The site on the mitochondrial small ribosomal subunit protein uS8m from Saccharomycetales poses a problem of mixed chemistry. Exposed aromatic and aliphatic side chains lie among lysines, amides and a strand edge, so a binder has to cover nonpolar surface while leaving the neighbouring polar groups with partners. All structures and outcomes here are computed predictions, and none has been measured.

Target sequence: MSLVKLANTCAHLQNCSKVRVALTSIPYTKLQLQFAYNLYQQGFLSSLQKGSTMGPDKDFVEVTPDNISTRRLWVGLKYRDNKPVLSSCKLISKPNSRIHLPMEDMKKLCSGVTIRNIKPLQPGELILVRAHNNIMDINEAISKKLDGEVLCRVK

Starting minibinder, 71 residues: DILEELKKLSKGSKLFLDQFEEDGEISYMIIEQTEDGELGMLGDPYDVDIEDEEEAKKILKEYVKEYKKLQ

Folding the sequences together gives this model.
């Protein structure tokens, strides 16, 4: 998995939020879809649609080898009371410093304890982890009794 | 369990097989698309080890069959 691409997406979404973009796109890849879907489910995104470089598709377009390199994942950004709902998106695991935690350490992060210089989970914040090659909320990983790589934090 | 995850899907959705390429490796995912065009995902559809197209199509057929029973 390429954390460089995840870092680029985090920076892109954070920058788009700062300038109040309503709709933006990221590459249509497995990693990006998993990441964006988690944000969508947690209420950070208003929409999640396939599309081209020109915008969301008006009709269904099958993803094929001929078009995969130009397919985009279009995401809607949310704003409430003149403030972005997605205000920060930062990697915890980095390409040269991957952080894997056992479930017990993830529990400590959720309970207010700093682990390996990772600040504990804050109210309204999302920590995403990779467990068994799936991206999920840290609380979901704990409920499934999974160890995982701590990917990023989003608020 | 796949049946429990299929129960969570929106009514009237279509299930599709999308192809992804990552670092020169091709894989497949089963994607929900709602009538409004929004993407959805199954609880365990992210088996990144579905690299064989025929196996992916077989899984899609099974998922579609079970989903139709829930409609």
């Amino acid at each position: 998995m390429s954390l460089v691409k995840l870092a680029n997406t985090c920076a892109h979404l954070q920058n788009c939020s700062k300038v109040r973009v309503a709709l933006t796109s990221i590459p249509y890849t497995k990693l990006q879809l998993q990441f964006a879907y988690n944000l969508y489910q947690q209420g950070f995104l208003s929409s999640l649609q396939k599309g081209s470089t020109m915008g969301p598709d008006k009709d269904f377009v099958e993803v094929t080898p001929d078009n995969i390199s130009t397919r985009r994942l279009w995401v809607g950004l949310k704003y409430r009371d003149n403030k972005p709902v997605l205000s920060s998106c930062k990697l915890i695991s980095k390409p040269n410093s991957r952080i894997h935690l056992p479930m017990e350490d993830m529990k400590k992060l959720c309970s207010g304890v700093t682990i390996r210089n990772i600040k504990p989970l804050q109210p309204g914040e999302l920590i995403l982890v990779r467990a068994h090659n799936n991206i999920m909320d840290i609380n979901e990983a704990i409920s499934k009794k999974l160890d995982g790589e701590v990917l990023c934090r989003v608020k | 369990d796949i049946l429990e995850e299929l129960k969570k899907l929106s009514k009237g959705s279509k299930l599709f097989l999308d192809q992804f390429e990552e670092d020169g490796e091709i894989s497949y995912m089963i994607i929900e698309q709602t009538e409004d065009g929004e993407l959805g995902m199954l609880g365990d559809p992210y088996d990144v080890d579905i690299e064989d197209e025929e196996e992916a199509k077989k899984i899609l057929k099974e998922y579609v069959k079970e989903y139709k029973k829930l409609q």

The starting binder meets the target mainly through its strands. On the first, Phe16 rests on target Phe60, Asp18 pairs with target Lys50, and Phe20 covers target residues 28 to 30. On the third, Leu39 hydrogen-bonds to target Leu48, backbone to backbone. Each mutant is made from and compared with the template, the best design so far.

D44E is predicted to be neutral. The binder's loop residue Asp44 has no lasting contact with the target, and the longer glutamate only grazes target His132 and Asn134. The extra methylene apparently brings the charge no useful partner, and the template is unchanged.

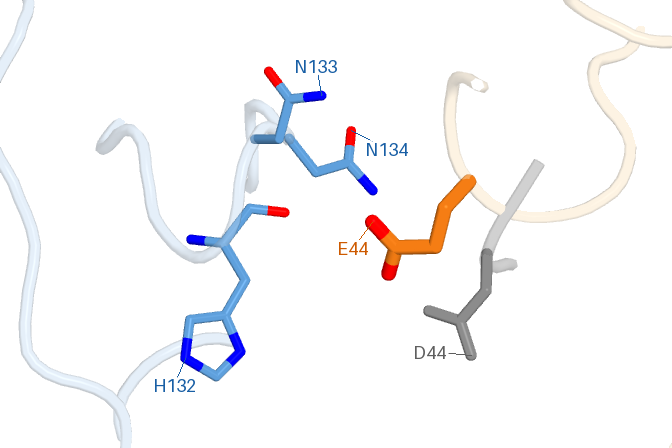
D44E beside target His132, Asn133 and Asn134, with the old side chain in gray, the new one in orange and target residues in blue. Each close-up shows one of several predicted models, with close polar atoms joined by dashes; the text follows the consensus of the predictions, so the two can differ.

M41L is predicted to boost binding. In the loop after the binder's third strand, Met41 lies against Leu33, Gln34 and Tyr37 of a target helix. Leucine keeps the Leu33 and Tyr37 contacts, and its less flexible side chain may cost less to immobilize there. Elsewhere, binder Glu22 gains a hydrogen bond to the backbone of target Lys30, Asp44 a salt bridge to target Lys144, and Pro45 a contact with target Asn134. This mutant becomes the template.

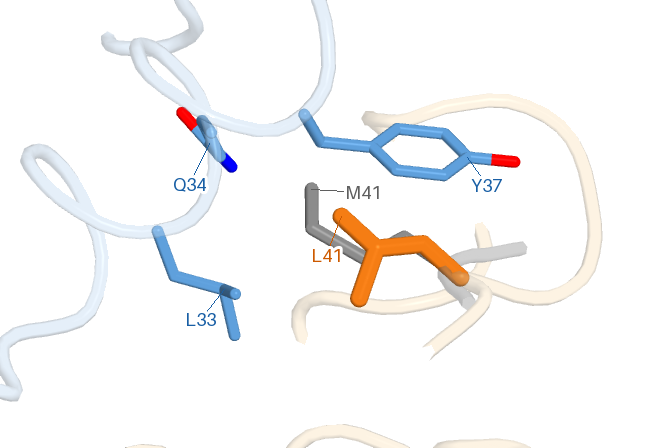
M41L with target Leu33, Gln34 and Tyr37.

D36N/E38K/L39I is predicted to be strongly deleterious. On the binder's third strand, Glu38 hydrogen-bonds to target Tyr40 and the backbone of target Leu48, whereas lysine merely brushes them. Ile39 preserves the backbone pairing but gives up target Gln49, and loop residue 36 loses its backbone hydrogen bond to that same glutamine. Replacing an acceptor with a cation at 38 is a plausible cause, although the three substitutions cannot be separated. None is kept.

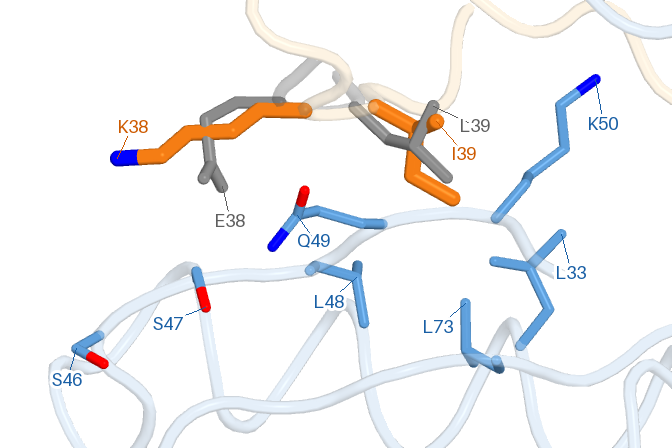
E38K and L39I beside target residues Ser46 to Lys50, Leu33 and Leu73.

M29Y is predicted to diminish binding sharply. Met29, on the binder's second strand, sits against target Lys30 and Leu33. With tyrosine the complex cannot be modelled reliably, so its contacts are unknown. A rigid phenol may not fit a space that a pliable thioether can, and methionine stays.

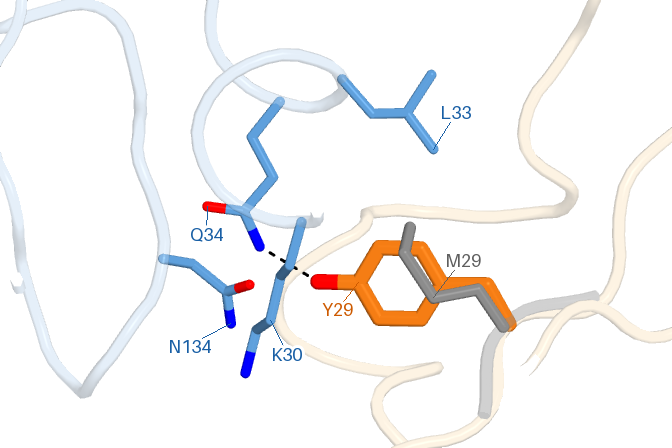
M29Y with target Lys30, Leu33, Gln34 and Asn134.

S13A/L41F/L60F is predicted to be beneficial. Only position 41 touches the target, where phenylalanine takes over leucine's contacts with target Leu33 and Tyr37, perhaps covering them more fully. Binder positions 13, in a loop, and 60, in the second helix, make no stable contact before or after. Binder Asp18 now leans on target Tyr28, Glu22 reaches target Leu31 and Asp23 pairs with target Lys5, while a few contacts lapse, including that of Met29 with target Leu33. This comparison alone cannot assign credit, and all three substitutions enter the template.

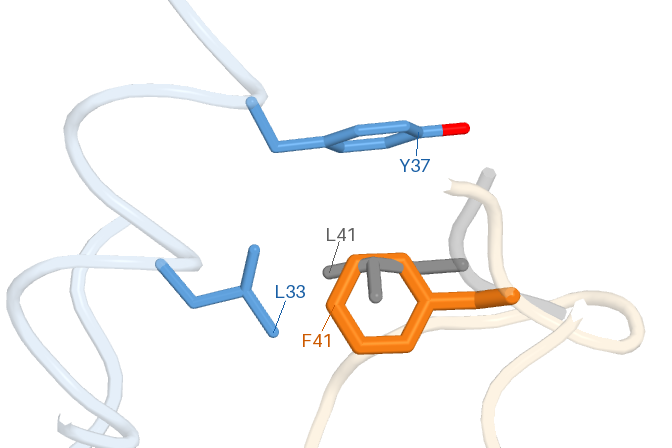
L41F with target Leu33 and Tyr37.

F41L is predicted to be highly deleterious. Leucine still touches target Leu33 and Tyr37, but hydrogen bonds from binder Glu38 to target Gln49 and from the Pro45 backbone to target Gln34 disappear. This reversion isolates position 41 and shows that phenylalanine matters in this background. Its broad, rigid ring probably suits the patch better than an aliphatic group, and it is retained.

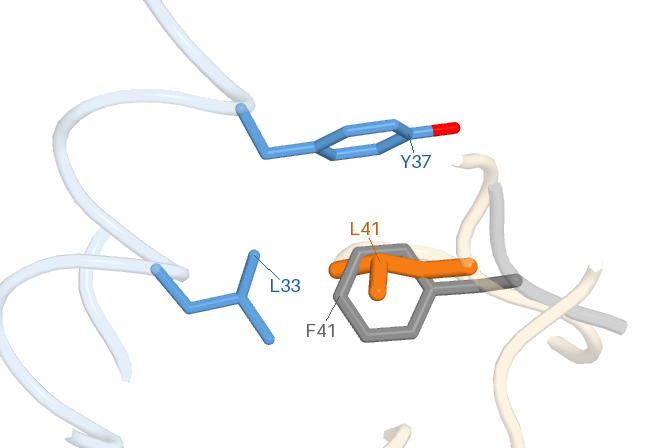
F41L with target Leu33 and Tyr37.

For F16I, the prediction is a large loss of binding. Either side chain on the binder's first strand reaches target Phe60, but a β-branched isoleucine cannot offer ring-to-ring contact, which may be what counts. Binder Lys14 also loses touch with target Phe60, and the salt bridge from Asp23 to target Lys5 breaks. The template keeps Phe16.

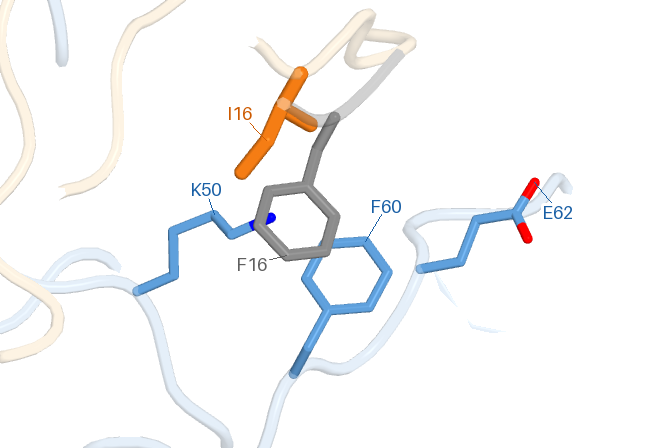
F16I with target Lys50, Phe60 and Glu62.

K14R is predicted to diminish binding greatly. Lys14, on the binder's first strand, lies against target Phe60, while arginine finds no steady partner. The lysine chain may settle beside that ring more easily than one ending in a bulky guanidinium group. The substitution is dropped.

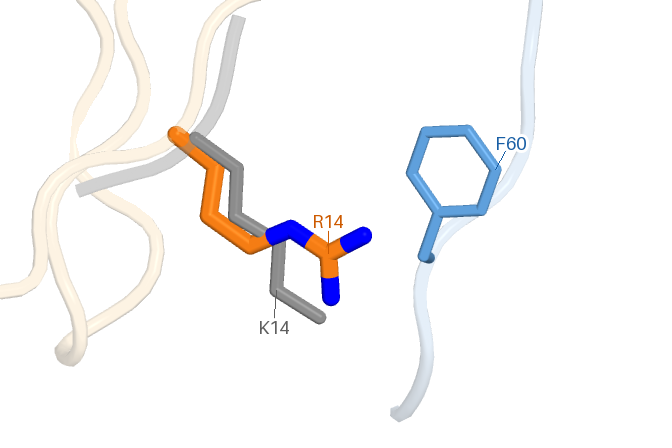
K14R with target Phe60.

E66I is predicted to boost binding. Position 66 is in the binder's second helix, and neither glutamate nor isoleucine engages the target, so the contacts do not explain the gain. An effect on the binder's own fold or charge is possible. Ile66 joins the template.

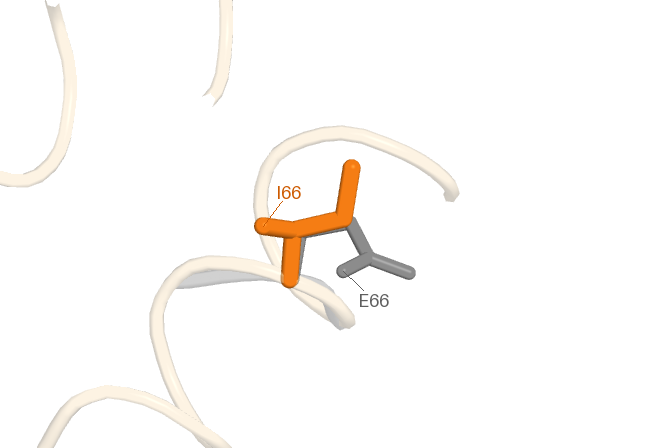
E66I, with no target residue near enough to be drawn.

K14R, made on the template carrying Ile66, is again predicted to be strongly deleterious. This time arginine does keep the contact with target Phe60, so losing that contact cannot be the whole explanation. Binder Asp18 no longer leans on target Tyr28, and the hydrogen bonds from Glu38 to target Gln49 and from Pro45 to target Gln34 are lost. Conserving the charge is evidently not enough, and lysine remains.

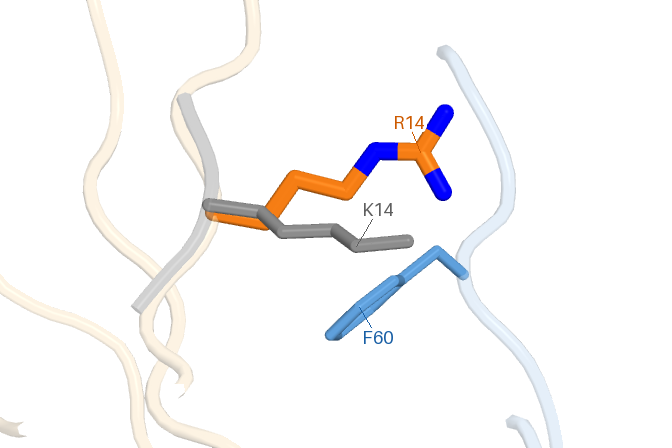
K14R in the Ile66 background, with target Phe60.

Q19I/P45E/V48L is predicted to weaken binding severely. On the binder's first strand, Ile19 lies along target Val63, Thr64 and Pro65 but lacks the backbone hydrogen bond that Gln19 makes to Val63. In the binder's loop, Glu45 abandons proline's contacts with target Gln34 and Tyr37, and Leu48 only skims target Lys30. Binder Glu22 also loses target Met1 and Thr29, and new contacts from binder Ser27 and Leu42 do not compensate. Removing proline may loosen the loop, but no single substitution can be blamed, and all are discarded.

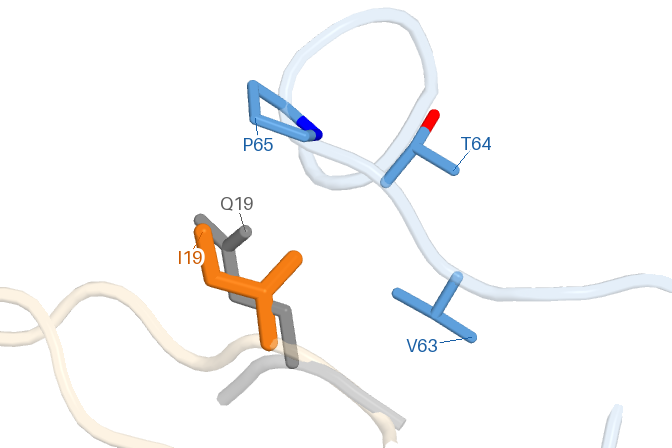
Q19I with target Val63, Thr64 and Pro65.

E54K carries a large predicted penalty. Neither residue at this position in the binder's second helix contacts the target, yet binder Asp18 and Gln19 lose their hydrogen bonds to the backbone of target Val63. The charge reversal may act indirectly, through the fold or through repulsion from a lysine-rich site. Glu54 stays.

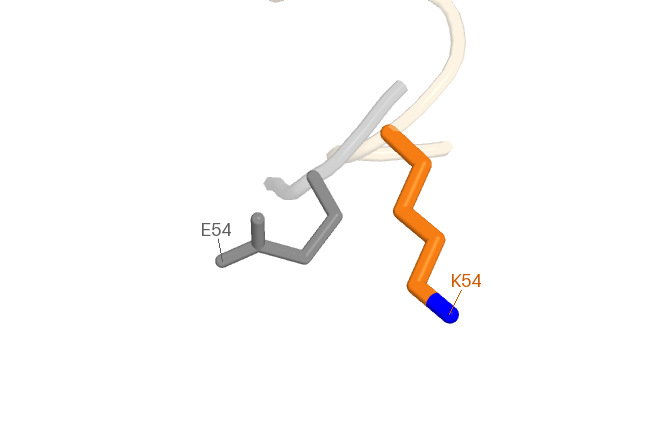
E54K, with no target residue within drawing range.

F41L, made on the Ile66 template, is once more predicted to diminish binding steeply. Leucine retains target Leu33 and Tyr37, while binder Asp18 and Gln19 let go of the backbone of target Val63. The preference for phenylalanine thus holds in both backgrounds, although the two side chains touch the same partners. The template is unchanged.

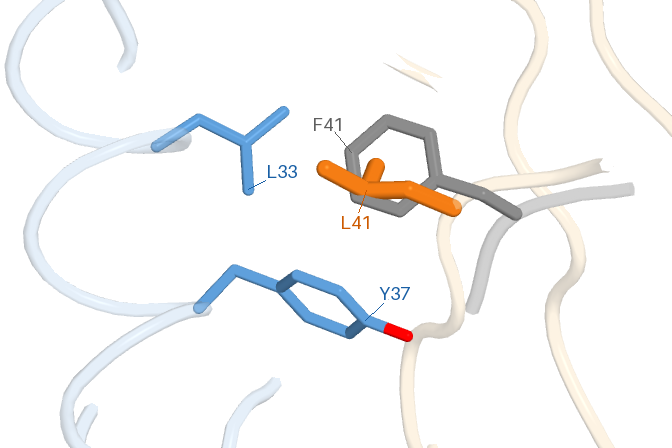
F41L in the Ile66 background, with target Leu33 and Tyr37.

V48L on its own is predicted to be deleterious. This binder loop position has no persistent target contact with either side chain, leaving no direct explanation. Binder Gln19 loses its backbone bond to target Val63 and Glu22 its packing against target Met1, which suggests a shift in how the binder sits. Valine is kept.

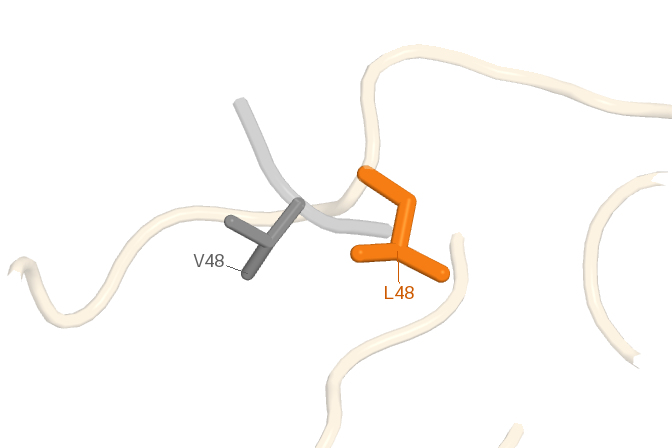
V48L, with no target residue close enough to show.

F16I/Q19I/F41L is predicted to diminish binding. Binder Ile16 still meets target Phe60, Leu41 touches target Leu33, Gln34 and Tyr37, and Ile19 trades its backbone hydrogen bond and target Pro65 for contacts with target Val63, Thor64 and Ile68. Binder Glu21 also reaches target Ile68, while Lys14 leaves target Phe60. The penalty is milder than that of F16I or F41L alone, so the effects do not seem to add, though Q19I is never tested by itself. The mutant is set aside.

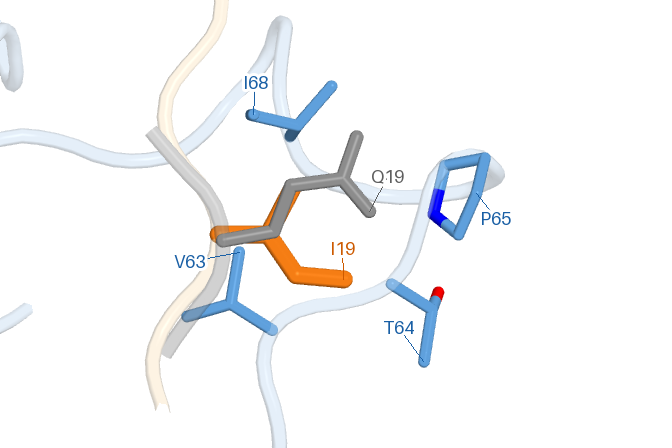
Q19I with target Val63, Thr64, Pro65 and Ile68.

E5Q is predicted to be very deleterious. Position 5, in the binder's first helix, makes no lasting target contact as either acid or amide. Binder Glu22 loses target Met1 and Pro45 slips off target Tyr37, but the contacts do not show why so small a change costs so much. Glu5 is retained.

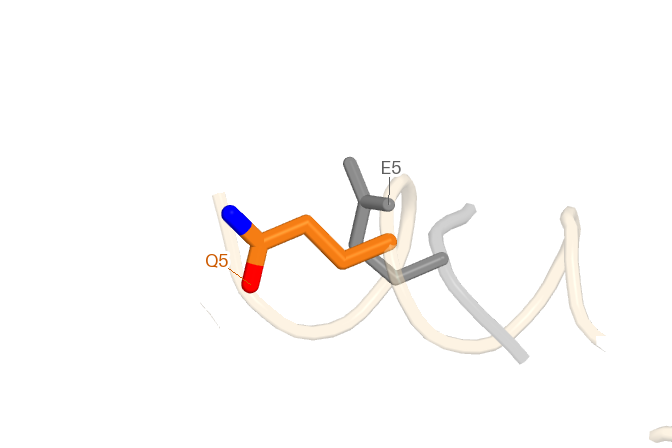
E5Q, with no target residue near enough to appear.

The best design overall is S13A/M41F/L60F/E66I relative to the start. It is predicted to be far better than the starting binder, and its interface is modelled with confidence.

Final sequence: DILEELKKLSKGAKLFLDQFEEDGEISYMIIEQTEDGELGFLGDPYDVDIEDEEEAKKIFKEYVKIYKKLQ

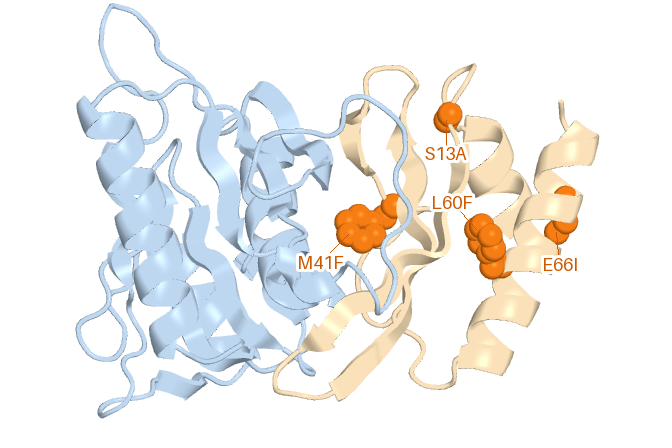
The final complex, with the target in pale blue, the binder in pale orange and side chains that differ from the start as orange spheres.

The predictions favor aromatic side chains on two nonpolar patches: binder Phe41 against target Leu33 and Tyr37, and binder Phe16, accompanied by Lys14, against target Phe60. Near target Lys30, they prefer flexible methionine to tyrosine at binder position 29. Binder Phe20 covers the target surface around Tyr28 and Lys30, and binder Tyr46 lies across target Gln34, Asn134 and Met136, though neither position is varied.

Around these patches, the favored models keep a polar network. Binder Asp18 engages target Tyr28 and Lys50, Glu22 and Asp23 hold the target's amino terminus, and Glu38 bonds to target Tyr40 and Gln49. The binder backbone at Gln19, Leu39 and Pro45 bonds to target Val63, Leu48 and Gln34, respectively. Support for these residues comes from modelled contacts and combined mutants, so it is less direct.

The predictions argue against aliphatic replacements at binder positions 16 and 41, arginine at 14 and, less certainly, lysine at 38 or loss of proline at 45. Away from the interface they favor Ile66 and keeping Glu5, Val48 and Glu54, so a position without target contacts should not be assumed free to change.